Editing a nanobody against a DUF3227 protein

The target is a DUF3227 domain-containing protein from Candidatus Bathyarchaeota archaeon: MLMNENWRSVKEEKMHRLNRLLLKAIHESLDFGEVIIRFIELNSSIRKDEIVYNPGAFAREMEKIFGVSSAIMLEAIVKRLYTNLGIKIENKKRSFQEYIIEAAKSIV

The starting nanobody, numbered sequentially along its chain, is: EVQLVESGGGQVETGGSLRLSCQASGSVSSIFLMAWFRQRPGKEREFVATILARTGTTTYGSSVKGRFTISRDNAKSTVYLQMNSLKPEDTAVYYCYAISGFGKSWGQGTQVTVSS

In silico complex, binder last:
């Protein structure tokens, strides 16, 4: 059972790291990023340290605040995240959730 | 861009009330939300209240919920903070804040002092 605990701990650390990088990308892409994350925490069940576990919910909260402008903001966040990870964005239209899931697969 | 001017600060006794105003000017149609923050002595700036432009949805910090009310007058491009049941702990510089299509904007702040 030690292997299951170690494997789970390694996976949790990778996801926590991805989430910190996502938060960094949000702050780098949006000068109001800290305020928006706080607002979303207060108005939803989303916690800032767990965005990567439900990125679709985060995208929906952004849309509630910004409407159609959320799409450009989310795209900027993904581009920054991928640049910071050193991985390439493929020329295939994907949702914010799909990009985060793909990024998670890239962190082994 | 958006400019923000606060007013209404001052000194009040514990248990009293004050109403702060924040008038927005410039590209006001691009505002997504307006908010109040405060900075208590020796502390970092903290969230007080927010109102969304699209829906009018309001949110409050836990230390002020039930005592403070944020509201807006769209005709005047103005947001208010009604502060009731004031405590000495509410002593701070209060800042108006907006998020717009041009990014974030801060007002210059207005001092609120609550005496014992």
């Amino acid at each position: 059972m030690l292997m299951n605990e170690n494997w789970r701990s390694v996976k949790e650390e990778k996801m926590h790291r991805l989430n910190r990088l996502l938060l960094k990308a949000i702050h780098e892409s949006l000068d109001f990023g800290e305020v928006i994350i706080r607002f979303i925490e207060l108005n939803s069940s989303i916690r800032k340290d767990e965005i990567v576990y439900n990125p679709g919910a985060f995208a929906r909260e952004m849309e509630k605040i910004f409407g159609v402008s959320s799409a450009i903001m989310l795209e900027a966040i993904v581009k920054r995240l991928y640049t910071n990870l050193g991985i390439k964005i493929e020329n295939k239209k994907r949702s914010f959730q799909e990009y985060i899931i793909e990024a998670a697969k890239s962190i082994v | 861009e958006v400019q923000l001017v606060e007013s209404g600060g001052g000194q009040v006794e514990t248990g009293g009330s004050l109403r702060l105003s924040c008038q927005a000017s410039g590209s006001v149609s691009s505002i997504f939300l307006m908010a109040w923050f405060r900075q208590r002595p020796g502390k970092e700036r903290e969230f007080v209240a927010t109102i969304l432009a699209r829906t009018g949805t309001t949110t409050y910090g836990s230390s002020v919920k039930g005592r403070f009310t944020i509201s807006r007058d769209n005709a005047k491009s103005t947001v208010y903070l009604q502060m009731n049941s004031l405590k000495p702990e509410d002593t701070a510089v209060y800042y108006c804040y907006a998020i717009s299509g041009f990014g974030k904007s801060w007002g210059q702040g207005t001092q609120v002092t609550v005496s014992s």

All structures and binding outcomes here are computed predictions, and none has been checked by experiment.

The first candidate carries K104R in the nanobody's CDR3 loop. Benchmarked against the starting design, it ranks about equally for predicted binding. Lys104 rests against Asp31, in a target loop, and hydrogen bonds with it through both backbone and side chain. Arginine, also long and positively charged, makes the same contacts with this acidic residue. The starting design remains the current lead.

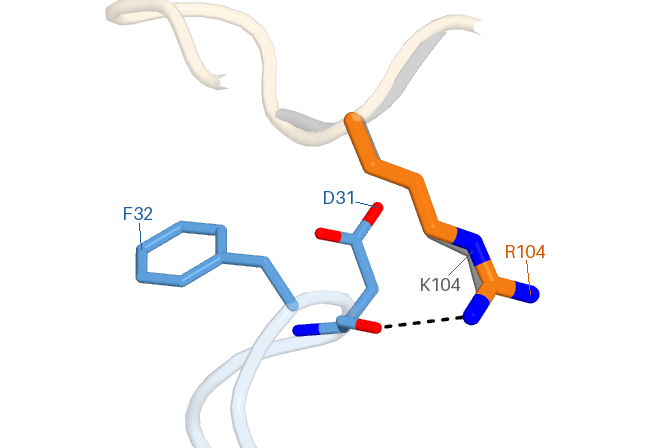
K104R beside target Asp31 and Phe32, with the old side chain in gray, the new one in orange and target residues in blue. Here and below, any dashes link polar atoms that lie close in one sampled model; some don't hold up in repeat predictions, and the text doesn't count them.

Next comes T50Y, in CDR2. Due to this edit, the modelled interaction is reinforced. Thr50 touches only Phe39 on a target helix, while tyrosine keeps that contact and also reaches the target's Val35. The larger aromatic side chain probably covers this hydrophobic surface more fully than a short, polar threonine can. This candidate becomes the current lead.

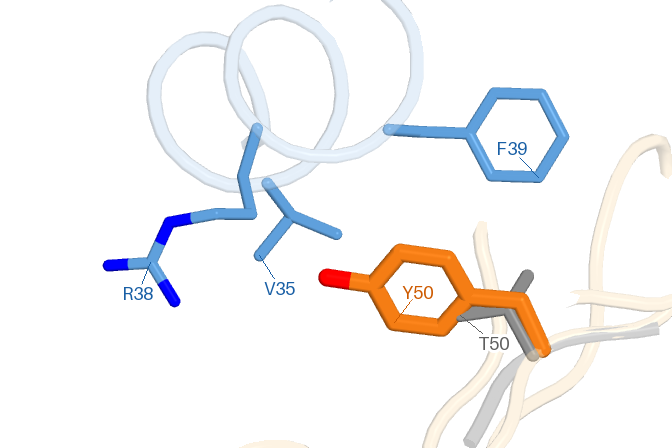
T50Y with target Val35, Arg38 and Phe39.

With L33F, in CDR1, the predicted grip on the target loosens sharply. Leu33 lies against the target's Phe39, but the phenylalanine variant cannot be placed reliably on the target, so there are no new contacts to inspect. Both side chains are hydrophobic, which suggests that the ring's size or rigidity is the difficulty. Leu33 stays.

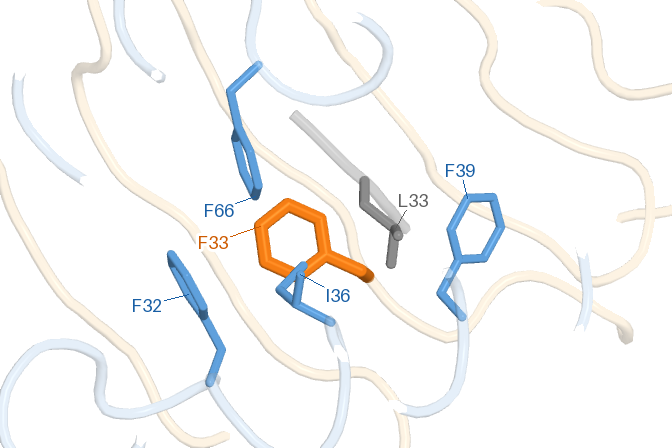
L33F among target Phe32, Ile36, Phe39 and Phe66.

The next candidate combines F32Y+L52I+R54T+Y97W and ranks far below the current lead for predicted binding. In the lead, the binder's Phe32 meets target Phe66, Ser69 and Met73, Leu52 meets target Phe39 and Ile65, and Tyr97 meets target Val35. Arg54 lies over the target's Gly67 and hydrogen bonds to the backbone of Glu63 and Lys64. The variant has no dependable binding arrangement, and with all three CDR loops altered, no single edit can be blamed. None is kept.

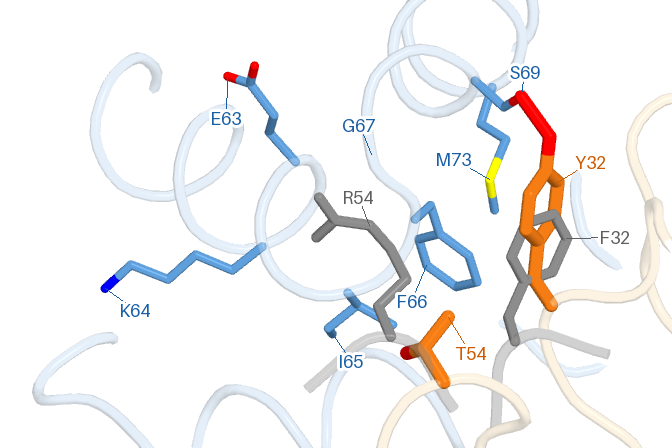
F32Y and R54T beside the target stretch from Glu63 to Gly67, with Ser69 and Met73.

Y50L puts leucine in place of the CDR2 tyrosine, and the computed interaction is badly undermined. Tyr50 covers the target's Val35 and Phe39, whereas the leucine variant yields no trustworthy complex. Hydrophobicity alone seems insufficient here: tyrosine's flat ring, its reach or its hydroxyl may be needed. The current lead keeps Tyr50.

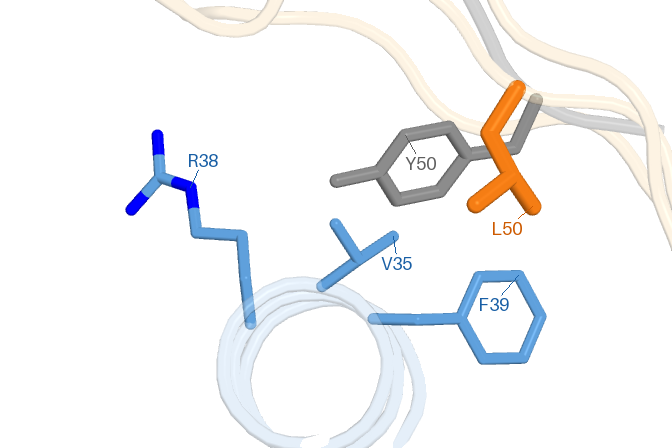
Y50L with target Val35, Arg38 and Phe39.

R54K exchanges one positive CDR2 residue for another, and the modelled grip loosens greatly. Arg54 hydrogen bonds to the backbone of target Glu63 and Lys64, near the end of a helix, while with lysine the binder's position becomes uncertain. Arginine's flat guanidinium group can span neighboring backbone oxygens in a way that lysine's amine may not match. The charge by itself appears not to be enough, and Arg54 stays.

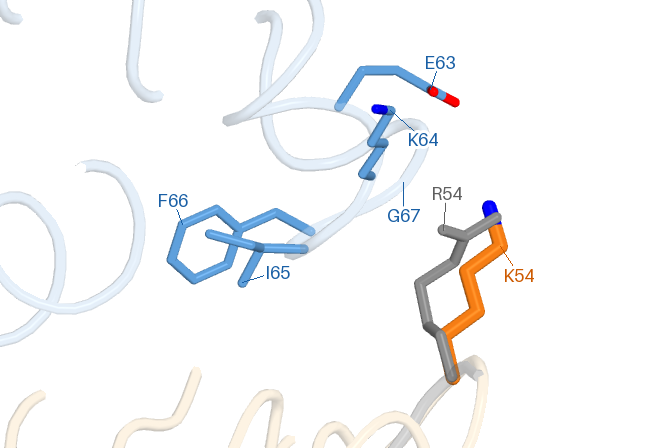
R54K laid onto the earlier design's pose, near target Glu63, Lys64 and Gly67.

Set against the current lead, F32Y+L33P+R54K+I99L ranks much lower for predicted binding. Besides the CDR1 and Arg54 contacts already described, these edits affect Ile99 in CDR3, which nestles among target Phe32, Ile36 and Phe66. No reliable complex emerges. R54K is damaging alone and could account for the result, though proline may also distort CDR1. The separate effects of F32Y, L33P and I99L are unknown, and the whole set is dropped.

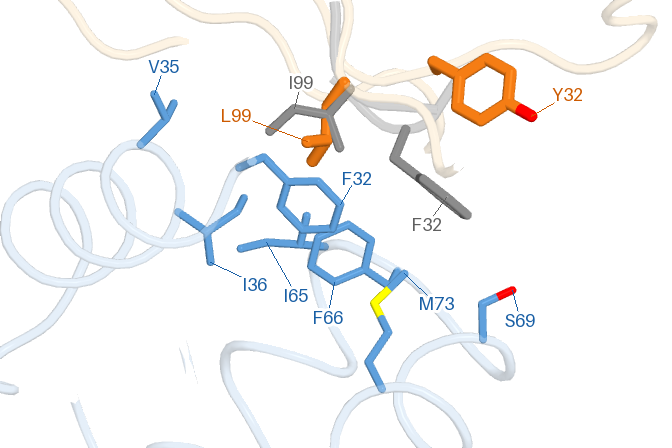
I99L and F32Y laid onto the earlier design's pose, with target Phe32, Ile36, Phe66, Ser69 and Met73.

Due to R54Y, the predicted interaction is severely undermined. The lead's hydrogen bonds to the backbone of target Glu63 and Lys64 give way to a complex too uncertain to interpret. Tyrosine can donate a hydrogen bond, but it is neutral and holds its hydroxyl on a stiff ring. Together with the lysine result, this suggests that the site depends on arginine's particular geometry. The current lead is unchanged.

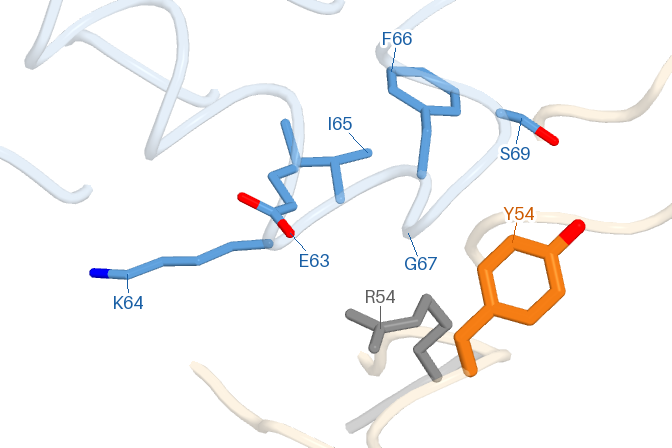
R54Y beside target Glu63, Lys64, Gly67 and Ser69.

K104R now returns, this time on the design carrying Tyr50, and the predicted grip tightens. Arg104 lies against the target's Asp31 and hydrogen bonds with it just as Lys104 does, so the contacts do not explain the gain. The same edit makes little difference alongside Thr50, which suggests that its value depends on the rest of the interface. The current lead now carries T50Y+K104R.

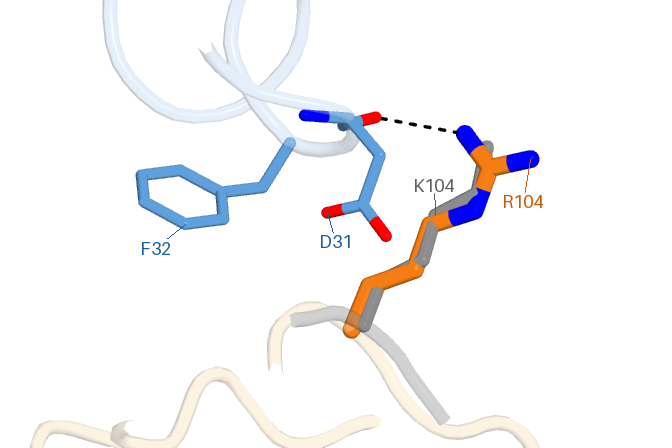
K104R with target Asp31 and Phe32.

Benchmarked against this lead, the I99F candidate ranks far lower for computed binding. Ile99 here touches the target's Phe32 and Phe66. Another ring might seem a natural partner for those aromatic residues, yet the variant finds no convincing placement. The space may suit a compact, branched side chain better than a broad, flat one. Ile99 is retained.

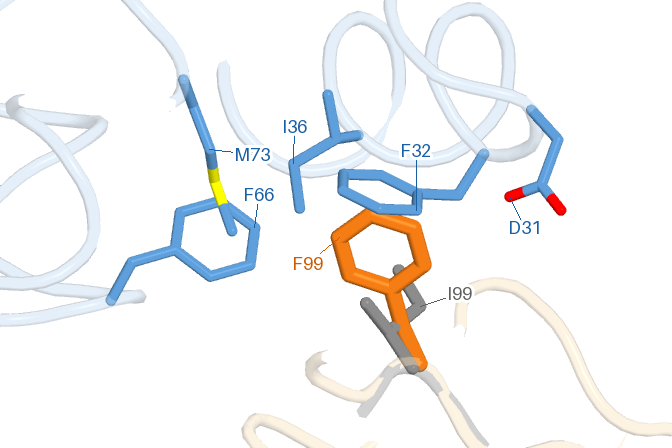
I99F laid onto the earlier design's pose, among target Phe32, Ile36, Phe66 and Met73.

L52V shortens a CDR2 side chain by one carbon, and the modelled interaction is heavily undermined. Leu52 touches the target's Ile65, whereas Val52 touches Phe39 instead. Elsewhere, the binder's framework residues Phe37 and Phe47 lose contact with target Phe39, and the backbone of Arg104 loses its hydrogen bond to target Asp31, although Ile99 gains target Ile36. Such scattered changes suggest that the whole binder shifts in this candidate. The current lead stays as it is.

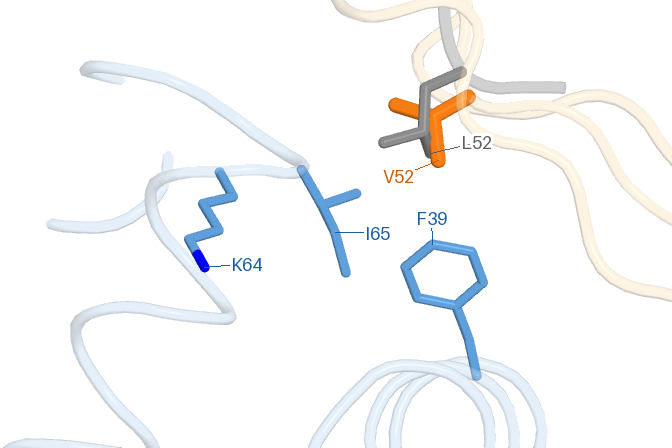
L52V with target Phe39, Lys64 and Ile65.

L33F is tried again, now with Arg104 present, and the expected grip is once more far looser. Where Leu33 sits against the target's Phe39, the bulkier variant again gives no credible bound structure. Seeing this in both backgrounds supports the idea that a ring fits poorly at position 33. The edit is discarded.

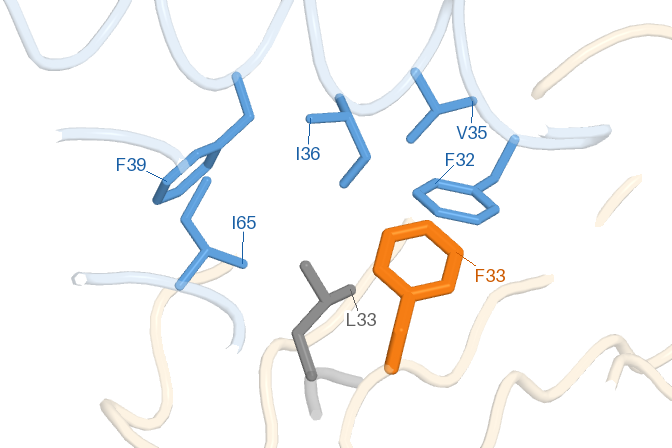
L33F near target Phe32, Val35, Ile36, Phe39 and Ile65.

Compared with the current lead, I99M ranks far lower for predicted binding. Ile99's contacts with target Phe32 and Phe66 have no clear counterpart, because the variant's placement is unreliable. Methionine is hydrophobic and similar in volume, but it is unbranched and more flexible, so isoleucine's firm shape probably matters. Ile99 stays.

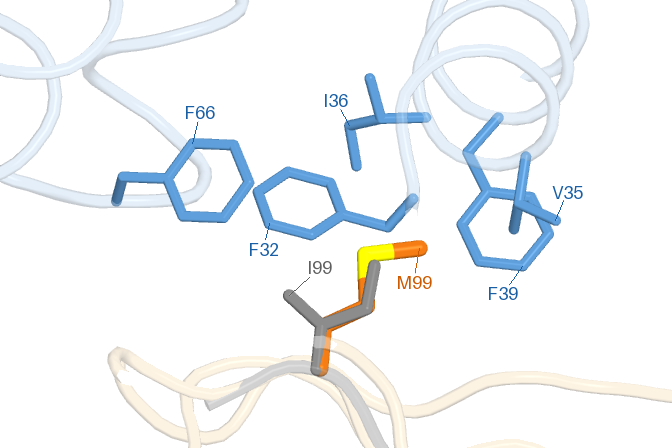
I99M laid onto the earlier design's pose, with target Phe32, Val35, Ile36, Phe39 and Phe66.

Due to Y50T+T57E+I99G+G101L, the computed interaction is greatly undermined. In the lead, Tyr50 rests on target Phe39 and Ile99 on target Phe32 and Phe66, while the binder's Thr57 and Gly101 make no lasting contact. The variant has no well-defined complex. Removing the ring at 50 and the entire side chain at 99 is a plausible cause, but the four edits cannot be separated. None is carried forward.

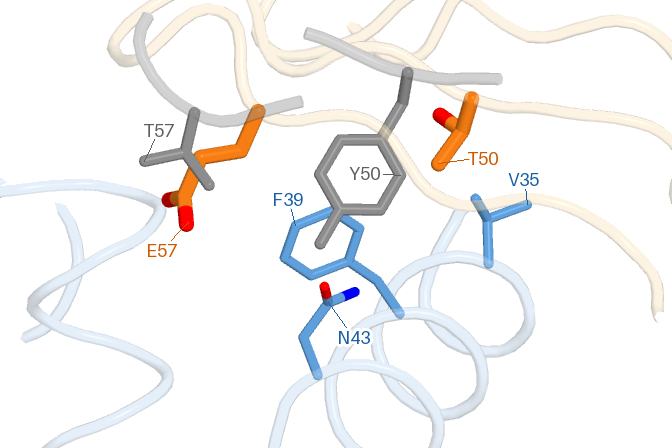
Y50T and T57E with target Val35, Phe39 and Asn43.

The predicted grip of the Y50N candidate loosens drastically. Tyr50 offers an aromatic face to the target's Phe39, and with asparagine there the binder has no dependable position. A small polar amide can form hydrogen bonds but offers little surface to a ring. Threonine, leucine and asparagine all trail tyrosine, which points to a preference for a large aromatic side chain. Tyr50 remains.

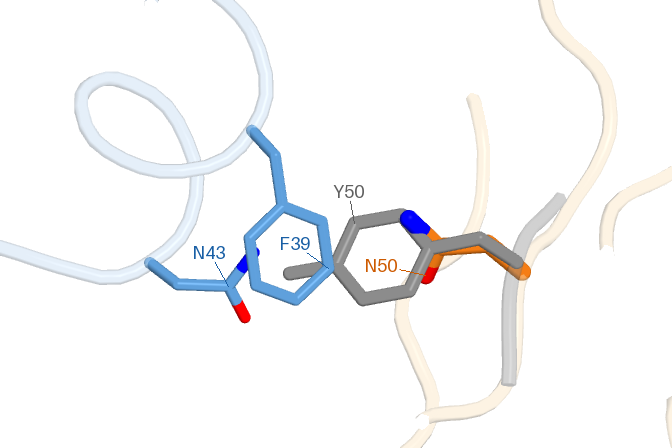
Y50N beside target Phe39 and Asn43.

Against the current lead, I99P ranks much lower for modelled binding. The variant gives no reliable picture of what replaces Ile99's contacts with target Phe32 and Phe66. Proline has less reach, restricts the backbone and lacks an amide hydrogen, so it may both leave a gap and bend the start of CDR3. The lead keeps isoleucine.

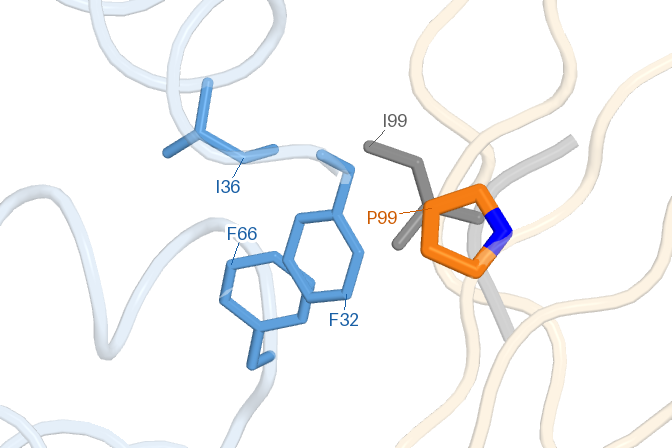
I99P with target Phe32, Ile36 and Phe66.

The next candidate carries L52V+S100T+G101L+G103K, and together these edits reinforce the predicted interaction. Val52 holds on to the target's Ile65, as leucine does in the lead. In CDR3, where Ser100 and Gly101 have no consistent contact, Thr100 grazes target Phe32 and Met73, and Leu101 settles against Met73. Gly103 only brushes target Asp31 and Phe32, while Lys103 lies against Asp31, bringing a positive charge near the acid. The binder's unedited Phe102 gains contacts with target Leu30 and Ile72, plus a backbone-to-backbone hydrogen bond with Asp31, though Arg104 loses its bond to that residue's backbone.

Replacing two glycines may steady CDR3 in a shape that presents Phe102 to the target, but no edit can be credited individually. L52V is strongly unfavorable alone, so its effect may depend on the accompanying edits. All four pass into the current lead.

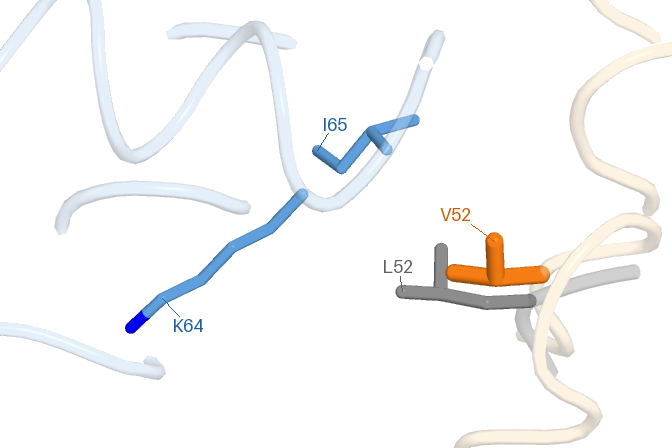
L52V beside target Lys64 and Ile65.

With F32Y+Y50T+T100N+F102V, the modelled grip loosens markedly. The binder's Tyr32 gains a hydrogen bond to target Ser69 but loses Met73. Thr50 still touches target Phe39 but lacks the hydrogen bond that Tyr50 makes to Asn43 in this lead, and Asn100 only skims target Phe32. Val102 keeps target Leu30 while giving up Phe102's contacts with Ile72, Met73 and Ala76 and its backbone bond with Asp31.

Elsewhere, the binder's Phe37 and Phe47 lose target Phe39, and Ile99 trades target Phe66 for Ile36. New contacts from Val52 to target Phe39 and from Thr59 to target Leu42 apparently do not compensate. Losing the rings at 50 and 102 is a likely cause, though this candidate isolates neither. It is set aside.

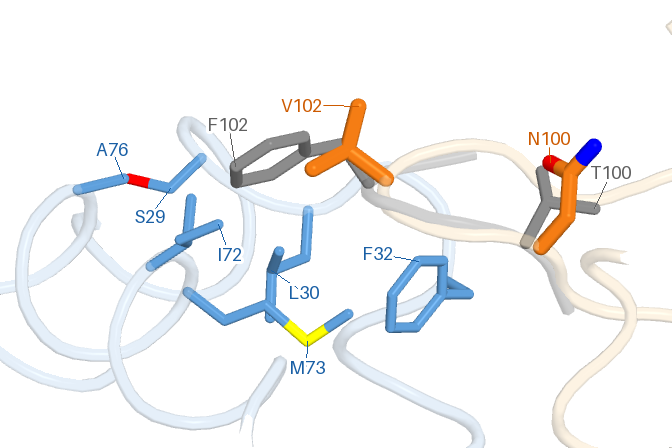
F102V and T100N with target Leu30, Phe32, Ile72, Met73 and Ala76.

The best design overall carries T50Y+L52V+S100T+G101L+G103K+K104R. It ranks far above the start for predicted binding, and its interface is modelled with confidence.

Its sequence is: EVQLVESGGGQVETGGSLRLSCQASGSVSSIFLMAWFRQRPGKEREFVAYIVARTGTTTYGSSVKGRFTISRDNAKSTVYLQMNSLKPEDTAVYYCYAITLFKRSWGQGTQVTVSS

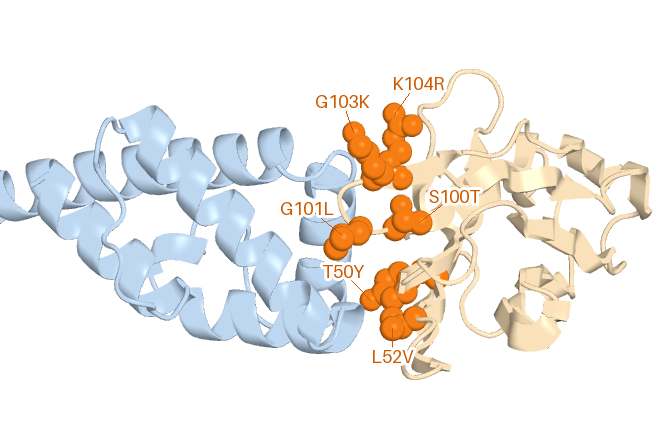
The final complex, with the target in pale blue, the binder in pale orange and the side chains that differ from the start as orange spheres.

The predictions favor a binder that covers this target's hydrophobic helices with closely fitting side chains. The target's Phe39 is surrounded by the binder's Leu33, Phe37, Phe47 and Tyr50, with Tyr97 on target Val35 and with Tyr50 and Thr59 hydrogen bonding to target Asn43. Branched Ile99 meets target Phe32 and Phe66, while the binder's own Phe32 covers target Phe66, Ser69 and Met73. An aliphatic residue at 52 fares best when it reaches target Ile65. The best design also brings hydrophobic Leu101 onto target Met73 and spreads aromatic Phe102 across Leu30, Ile72, Met73 and Ala76, although the support for these comes from combined edits.

At the polar sites, the predictions favor arginine at 54 for the backbone of target Glu63 and Lys64, and positive side chains near target Asp31, with Arg104 preferred once Tyr50 is present. They disfavor phenylalanine at 33, smaller nonaromatic residues at 50, lysine or tyrosine at 54, phenylalanine, methionine or proline at 99, and shortening Leu52 on its own. Keeping a residue's charge or hydrophobicity is often not enough in these models, and its shape appears to matter as well.